Designing a minibinder for a putative 3-methyladenine DNA glycosylase

The chosen site on the putative 3-methyladenine DNA glycosylase from Chlorobium luteolum mixes flexible, charged side chains with aromatic rings and glycine-containing loops. The chemical problem is to cover this uneven surface while compensating its polar groups for the water they lose.

Target sequence: MTRLGKQFFTAPTLALTERLLGKIFVRITPSGTVLKGRIVETEAYLGHNDEACHAWRKKTERNRVMFEAPGTLYVYFSYGCHHLLNIVTEPEGTAGAVLIRAMEPVEGIPCMQERRQTTVETALMSGPAKLTSALGVERSSSGRDLFGNEFFLLDAPSPQPSMICTSTRVGISRSRELPWRKYLADSPHVSKGRPS

Starting binder, 75 residues: GLIQLPYADLSKFTLIKKKKGPTGSELYLYEPNDPSKNYYVLKAYPPKEDKYYYNLADKNDPEALDLLEEIFDDF

Here is the predicted structure of the unmutated complex.
Amino acid sequence: MTRLGKQFFTAPTLALTERLLGKIFVRITPSGTVLKGRIVETEAYLGHNDEACHAWRKKTERNRVMFEAPGTLYVYFSYGCHHLLNIVTEPEGTAGAVLIRAMEPVEGIPCMQERRQTTVETALMSGPAKLTSALGVERSSSGRDLFGNEFFLLDAPSPQPSMICTSTRVGISRSRELPWRKYLADSPHVSKGRPS
Amino acid sequence: GLIQLPYADLSKFTLIKKKKGPTGSELYLYEPNDPSKNYYVLKAYPPKEDKYYYNLADKNDPEALDLLEEIFDDF
């Protein structure tokens, strides 16, 4: 399988929201464990005309990673309970990111099951907080990129267009009408979240 | 989403759900004993931070309810 390089991220955020579907996210832990998930659900966030984006009003210390080069991971911790994994997708100096909302477990399933305390494979990564827990992705991962040895994407066959569904985004209070969520309709790993 | 509170006195609330969340946080969902109060309180204890988070979820806010459903799976 071929690693995706910086060329993959030259497309706009909304195009990448769809193109990331079916690609394989890889984390290699410090102990050398390989964890893989196939991306099945994504959401786009842009710093302009999107009041749900962390960077809508201004650049802050919390959101400064959103302004880094495409392929940078932006990871934040909410409500005292979960981490959310975003991939930065707009050119350096411009805020834009894709939230990874769900993955299909591909490799390292026993480790994911231990982290998640369940043997049910469809409960491992079927939500944005579930997948970060399964992968062990935390705030310390924020600012790292997808072009090194710890985190990267593998190319994989694109889904058939008929399998790709579009909806409004889940769990936001602003800009709710934007159709910026993409997901694989037939996957049992898509989250149960209700779109706006 | 949820509204962060600086603290909450939960002595007049009933614990309705408890679980260990995906990040290892201890999660507690409370409902007020007073039926005129139309919200839940989510209390979270992330072990790495050793402090409590209190979050109000308005029952009239469908986005807050969606978040609770994702956290508890069967809310």

All structures and binding outcomes here are predictions, with no measured affinities behind them. Each variant is made from the best design so far, called the template, and compared with it. Swaps always refer to binder residues.

What does T23M/Y53D do? T23 lies in a loop and Y53 in the fifth strand of the starting binder, which has no reliable placement on the target and so no contacts to read.

Prediction: The pair is neutral, leaving the design as poor as before. The binder still finds no convincing position, and the start remains the template.

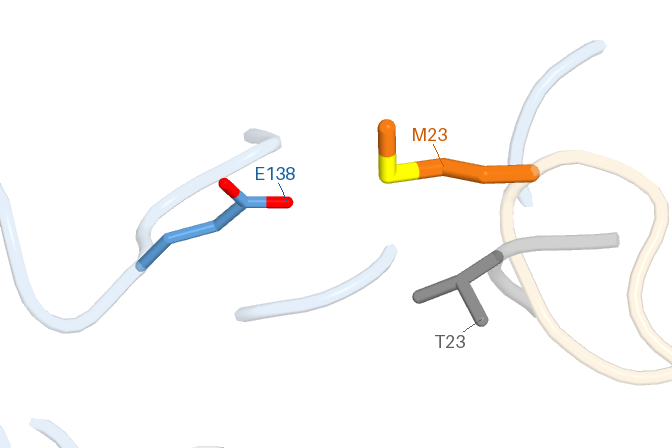
T23M is shown near target E138 with the earlier binder superimposed on the variant, the old side chain in gray, the new one in orange and target residues in blue. These views use one predicted model apiece and draw its polar contacts as dashes; the description keeps to bonds found in a majority of the models.

How does N55H/D66E fare? These swaps fall in the fifth strand and the helix, again with no dependable contacts beforehand.

Prediction: The calculation rates it just as poorly. Neither the added ring nor the longer acid settles the binder, and both are dropped.

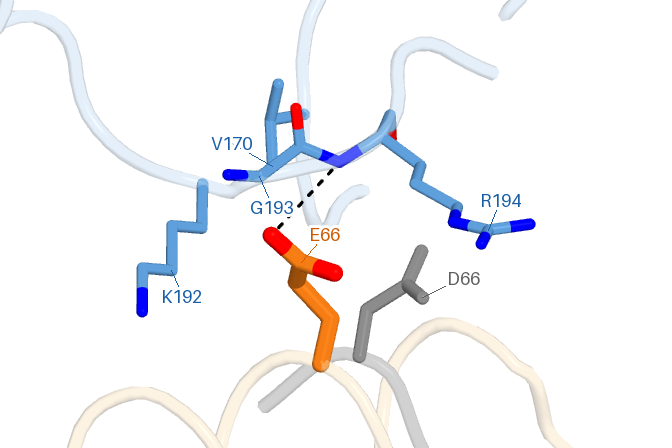
D66E is shown with target V170, K192, G193 and R194.

What about T23Y/L67K? It puts an aromatic ring in the loop and a positive charge on the helix, replacing residues with no defined partners.

Prediction: This variant is predicted to bind far more tightly and becomes the template. Binder K67 lies against target Y79 and hydrogen-bonds to the backbone of G171, while binder Y23 only grazes target R115 and Q117. Lysine plausibly suits the spot because its hydrocarbon stem can cover a ring while its amine reaches a carbonyl, though this variant does not separate the two swaps.

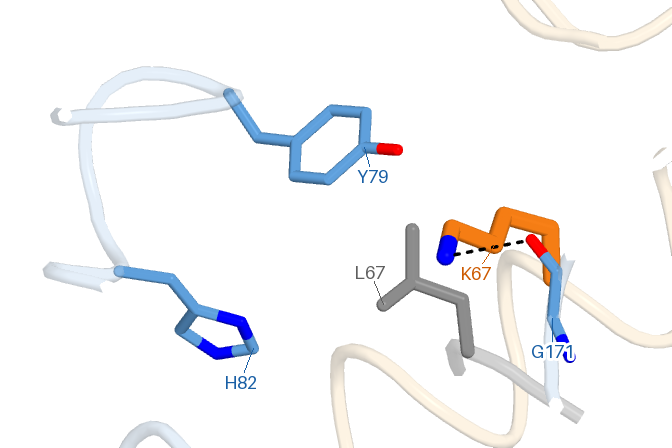
L67K is shown with target Y79, H82 and G171.

What follows from S11D/K67D? Loop residue S11 has no lasting target contact, while K67 meets target Y79 and G171.

Prediction: The pair is about neutral, and the template stays. Binder D11 remains free, and D67 forms a salt bridge with target R194, as does binder E63. Binder E70 loses its bridge to target R101. The new charge pairs may offset the lost contacts, so lysine is not the only workable residue at 67.

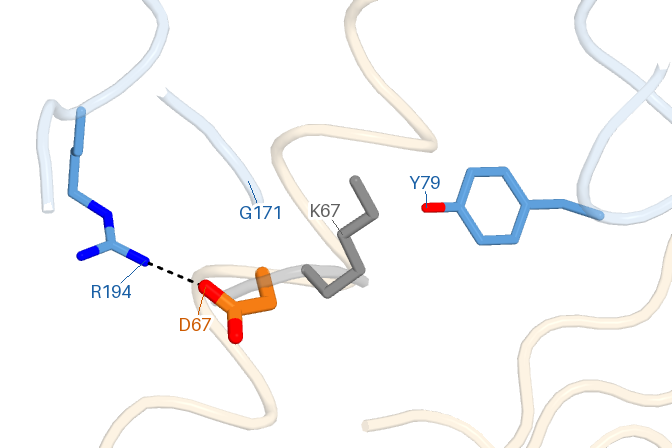
K67D is shown with target Y79, G171 and R194.

How does A44S/K67F compare? A44, in the fourth strand, rests on target G80 and C81, and K67 on target Y79.

Prediction: It is strongly disfavored by the calculation. Binder S44 hydrogen-bonds to the backbone of target Y79 and G80, and binder F67 contacts target Y79, C81 and H82. However, the binder shifts, losing its L27 contact with target C81 and its salt bridges to target R139 and R176. Either swap may be gaining local contacts at the expense of the overall fit.

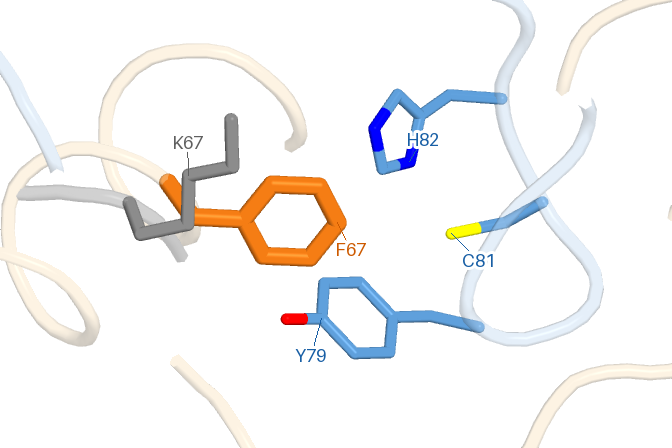
K67F is shown with target Y79, C81 and H82, with the earlier binder superimposed on the variant.

What is the effect of Y52F/D74E? Loop residue Y52 has no steady partner. D74, at the helix end, nestles against target H82, G127, P128 and A129 and hydrogen-bonds to the backbone of A129 and K130.

Prediction: Modelled binding is essentially unchanged, and neither swap is kept. Binder F52 stays unengaged, while E74 preserves both hydrogen bonds and adds one from its own backbone to target R116. The retained carboxylate probably does much the same job.

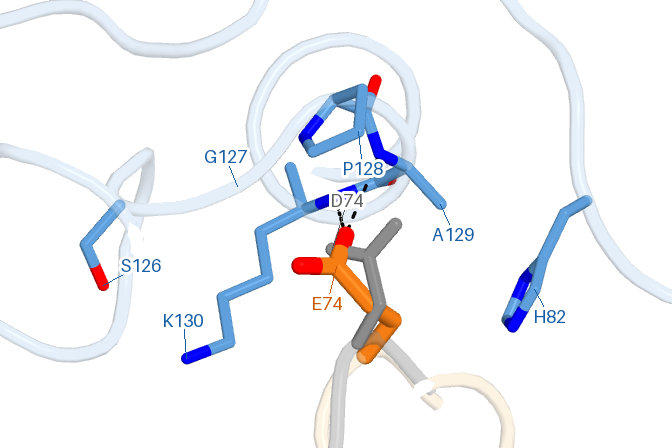
D74E is shown with target H82 and S126 through K130.

And G21R/D74E? Here the same helix-end aspartate changes along with G21, a second-strand residue that brushes target Q117.

Prediction: This too is about neutral, leaving the template in place. Binder R21 hydrogen-bonds to the backbone of target R116 but brings two positive charges close, effects that may cancel. Binder E74 keeps the hydrogen bond to target A129 but not the one to K130.

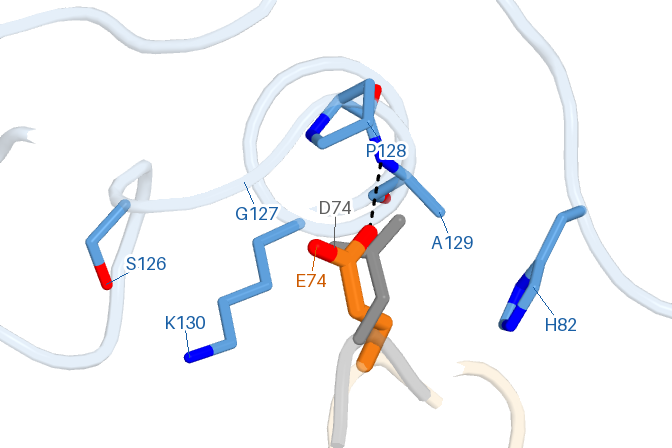
D74E in this variant is shown beside target H82 and S126 through K130.

What happens with A44Q/D74K? It enlarges the residue resting on target G80 and C81 and reverses the charge beside the backbone of target A129 and K130.

Prediction: The pair is severely deleterious, and the binder can no longer be placed reliably. Glutamine may crowd a close contact, and lysine cannot accept hydrogen bonds as aspartate does. Either could be responsible.

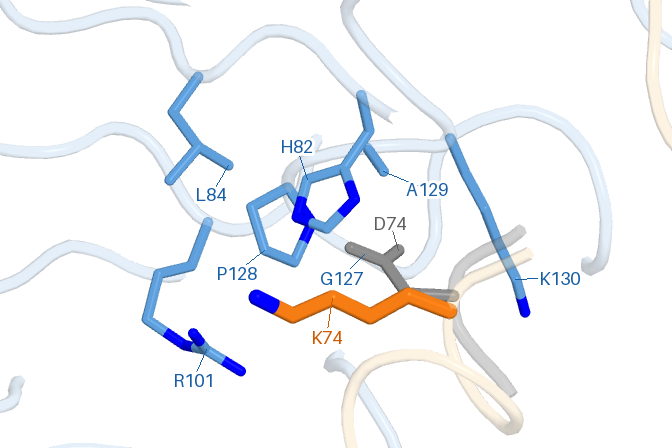
D74K is shown with target H82, L84, R101 and G127 through K130.

Where does P22D/E49Y lead? P22, in the second strand, lightly touches target R115, Q117 and S133, and loop residue E49 forms a salt bridge with target R139.

Prediction: The variant is predicted to bind far more weakly. Binder D22 pairs with target R116 and hydrogen-bonds to S133, while binder Y49 contacts target F77, H83 and R139. These gains do not explain the result. The cost may lie in losing the R139 salt bridge, the contact of binder Y53 with target Y79, or the bond from binder K67 to target G171.

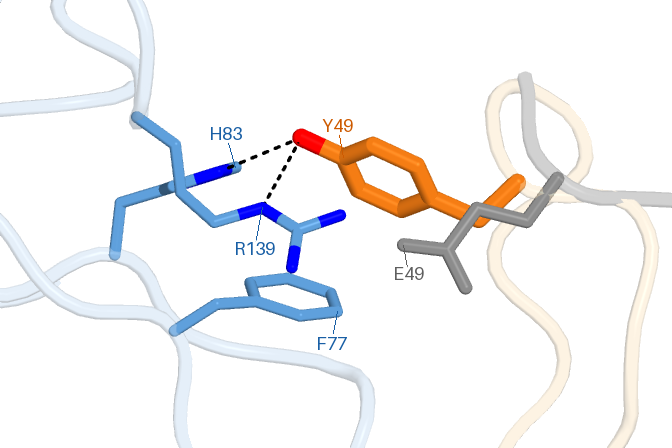
E49Y is shown with target F77, H83 and R139.

What does E63K do alone? This helix glutamate lies against target R176 and forms a salt bridge with it.

Prediction: The swap is slightly beneficial and enters the template. Binder K63 still lies against target R176 despite their like charges, suggesting that the bridge is dispensable. Elsewhere, binder P22 and Y23 engage the target's E114 to Q117 stretch more closely, while binder Y53 and K67 lose packing against target Y79. The small gain may come from this adjustment.

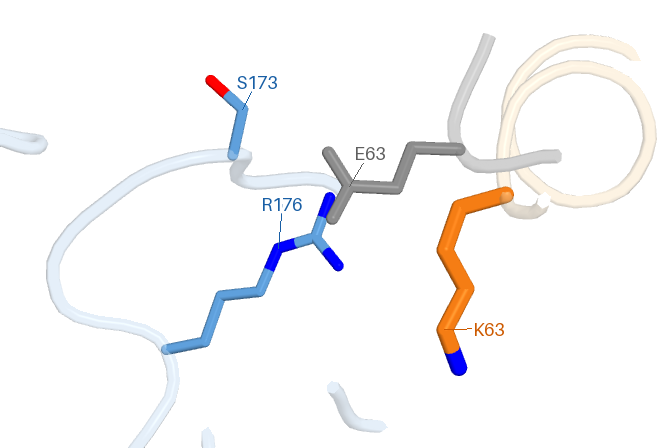
E63K is shown with target S173 and R176.

How does the design respond to Y23G? The loop tyrosine now hydrogen-bonds to target E114 and leans on R115 and Q117.

Prediction: Removing the ring is about neutral, and the template keeps Y23. Binder G23 only skims target R115 and Q117, while binder K67 regains its packing against target Y79. The tyrosine appears dispensable here, which hints that L67K mattered more in the earlier pair.

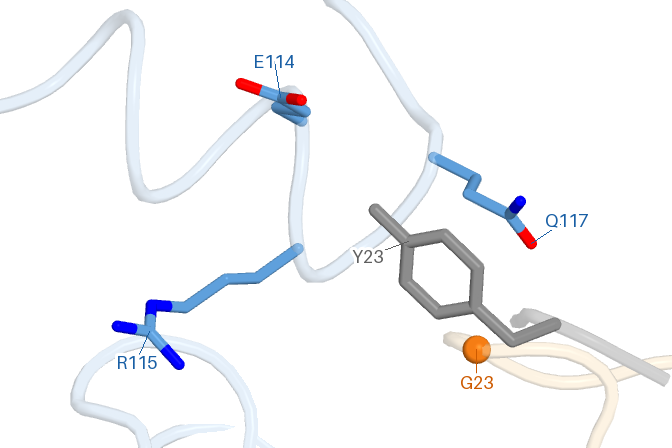
Y23G is shown with target E114, R115 and Q117.

What comes of A44L/K67E? A44 sits on target G80 and C81, and K67 now hydrogen-bonds to target Y79 and the G171 backbone.

Prediction: The calculation strongly disfavors it. Binder L44 touches the same target residues, and E67 keeps the bond to target Y79 but loses G171. Binder L27 also leaves target C81. Since an acid at 67 was tolerated earlier, crowding at 44 is the likelier cause, although no variant isolates it.

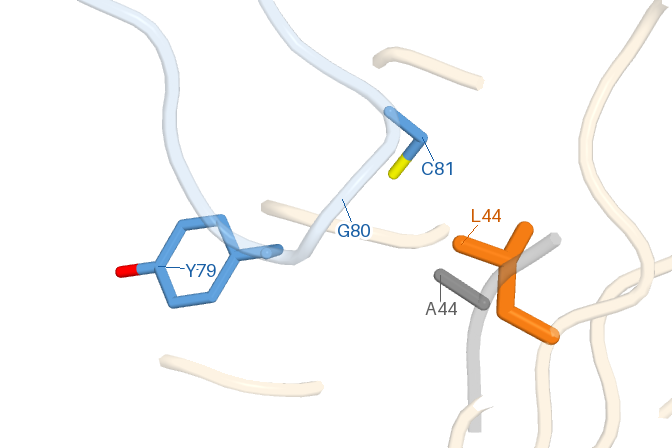
A44L is shown with target Y79, G80 and C81.

What does D73S change? This helix aspartate hydrogen-bonds through its backbone to target K130.

Prediction: The swap is deleterious. Binder S73 makes only glancing contact with target K130 and K192, and binder P22 and Y23 lose contacts too. An acid near those two lysines may help hold the helix end in place.

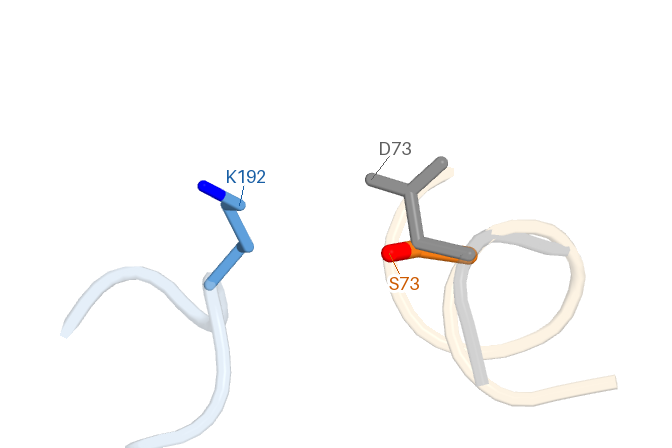
D73S is shown with target K192.

How does L2M/K48E turn out? Both positions lie in loops, with L2 against target Y79 and K48 in a salt bridge with target E138.

Prediction: The pair is about neutral and is not retained. Binder M2 still covers target Y79, as another flexible hydrophobic residue might be expected to. Binder E48 faces the like charge of target E138, so that salt bridge seems to contribute little.

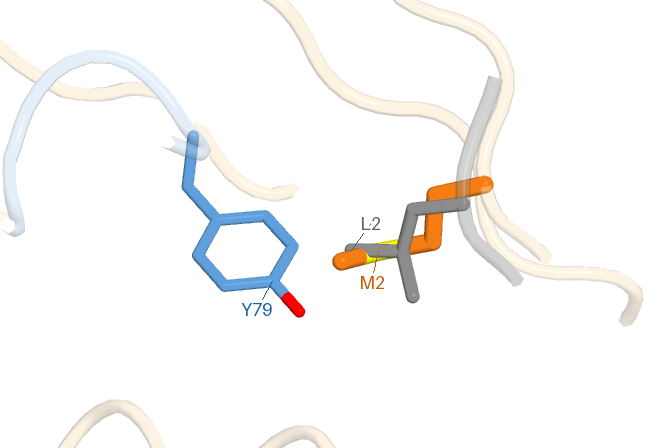
L2M is shown with target Y79.

What about D73E/D74T? In the template, the D73 backbone bonds to target K130, and D74 bonds to the backbone of target A129 and K130.

Prediction: Binding is predicted to be far weaker. Binder E73 gains a salt bridge with target K130. Binder T74 hydrogen-bonds to target H82 and, backbone to backbone, to K130, but the aspartate's side-chain bonds are gone. Losing that carboxylate is a plausible cause, though E73 may contribute.

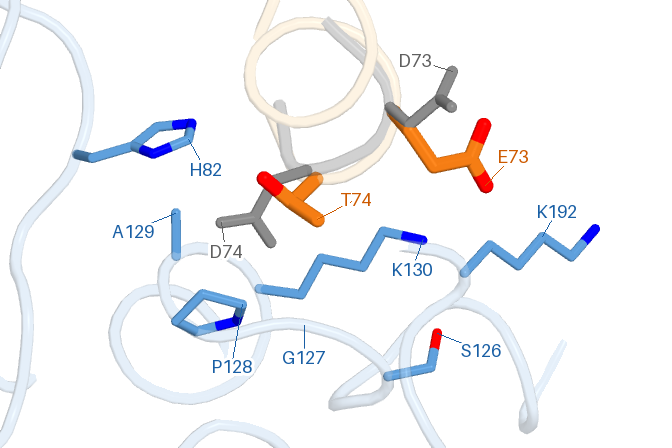
D73E and D74T are shown with target H82, S126 through K130, and K192.

What does D74E do by itself in the present template? D74 still fits against target H82 and G127 through A129, bonding to the backbone of A129 and K130.

Prediction: It is disfavored by the calculation. Binder E74 keeps these contacts, but P22 loses target R116 and Q117, and binder Y23 loses its bond to the target E114 backbone. The extra methylene may nudge the binder out of position. The earlier neutral cases had companion swaps and a template without those contacts to lose, so the cost seems to depend on context.

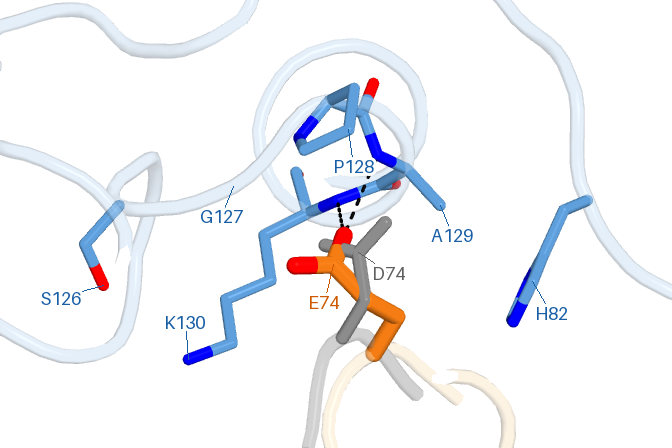
The single swap D74E is shown with target H82 and S126 through K130.

How does K63W fare? The helix lysine lies alongside target R176.

Prediction: The swap is slightly beneficial and is kept. Binder W63 rests against the same arginine. An indole offers a broad face to the positive group and removes the charge repulsion, which may account for the gain.

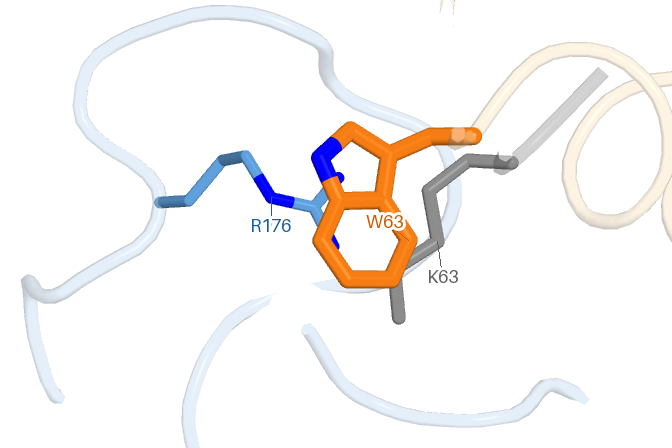
K63W is shown with target R176.

The best design overall carries T23Y/E63W/L67K and is predicted to bind far more tightly than the start, with a confidently modelled interface.

Final sequence: GLIQLPYADLSKFTLIKKKKGPYGSELYLYEPNDPSKNYYVLKAYPPKEDKYYYNLADKNDPWALDKLEEIFDDF

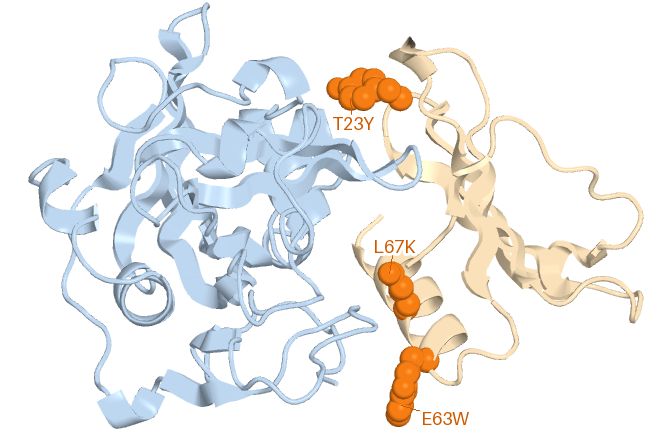
The final complex is shown with the target in pale blue, the binder in pale orange and the side chains that differ from the start as orange spheres.

The predictions favor a binder that surrounds target F77 and Y79 through H82 with mostly hydrophobic side chains, here L2, L27, A44, P46, Y53, I71 and F75. Binder K67 adds its long stem against target Y79, although aspartate can find another partner from that position. Acids meet the basic surroundings, with binder E49, D66 and E70 pairing with target R139, R194 and R101, respectively. At the helix end, the calculation prefers aspartate at 73 and at 74, where a short carboxylate meets the backbone of target A129 and K130. Tryptophan at binder position 63 is mildly favored, while positions 2, 23 and 48 tolerate the swaps tried.

The predictions argue against serine at 73 and against lengthening D74. With less certainty, because the swaps came in pairs, they also argue against enlarging A44, removing the acid at 74, or introducing P22D/E49Y. Keeping the whole binder seated appears to matter more than adding contacts at any one position.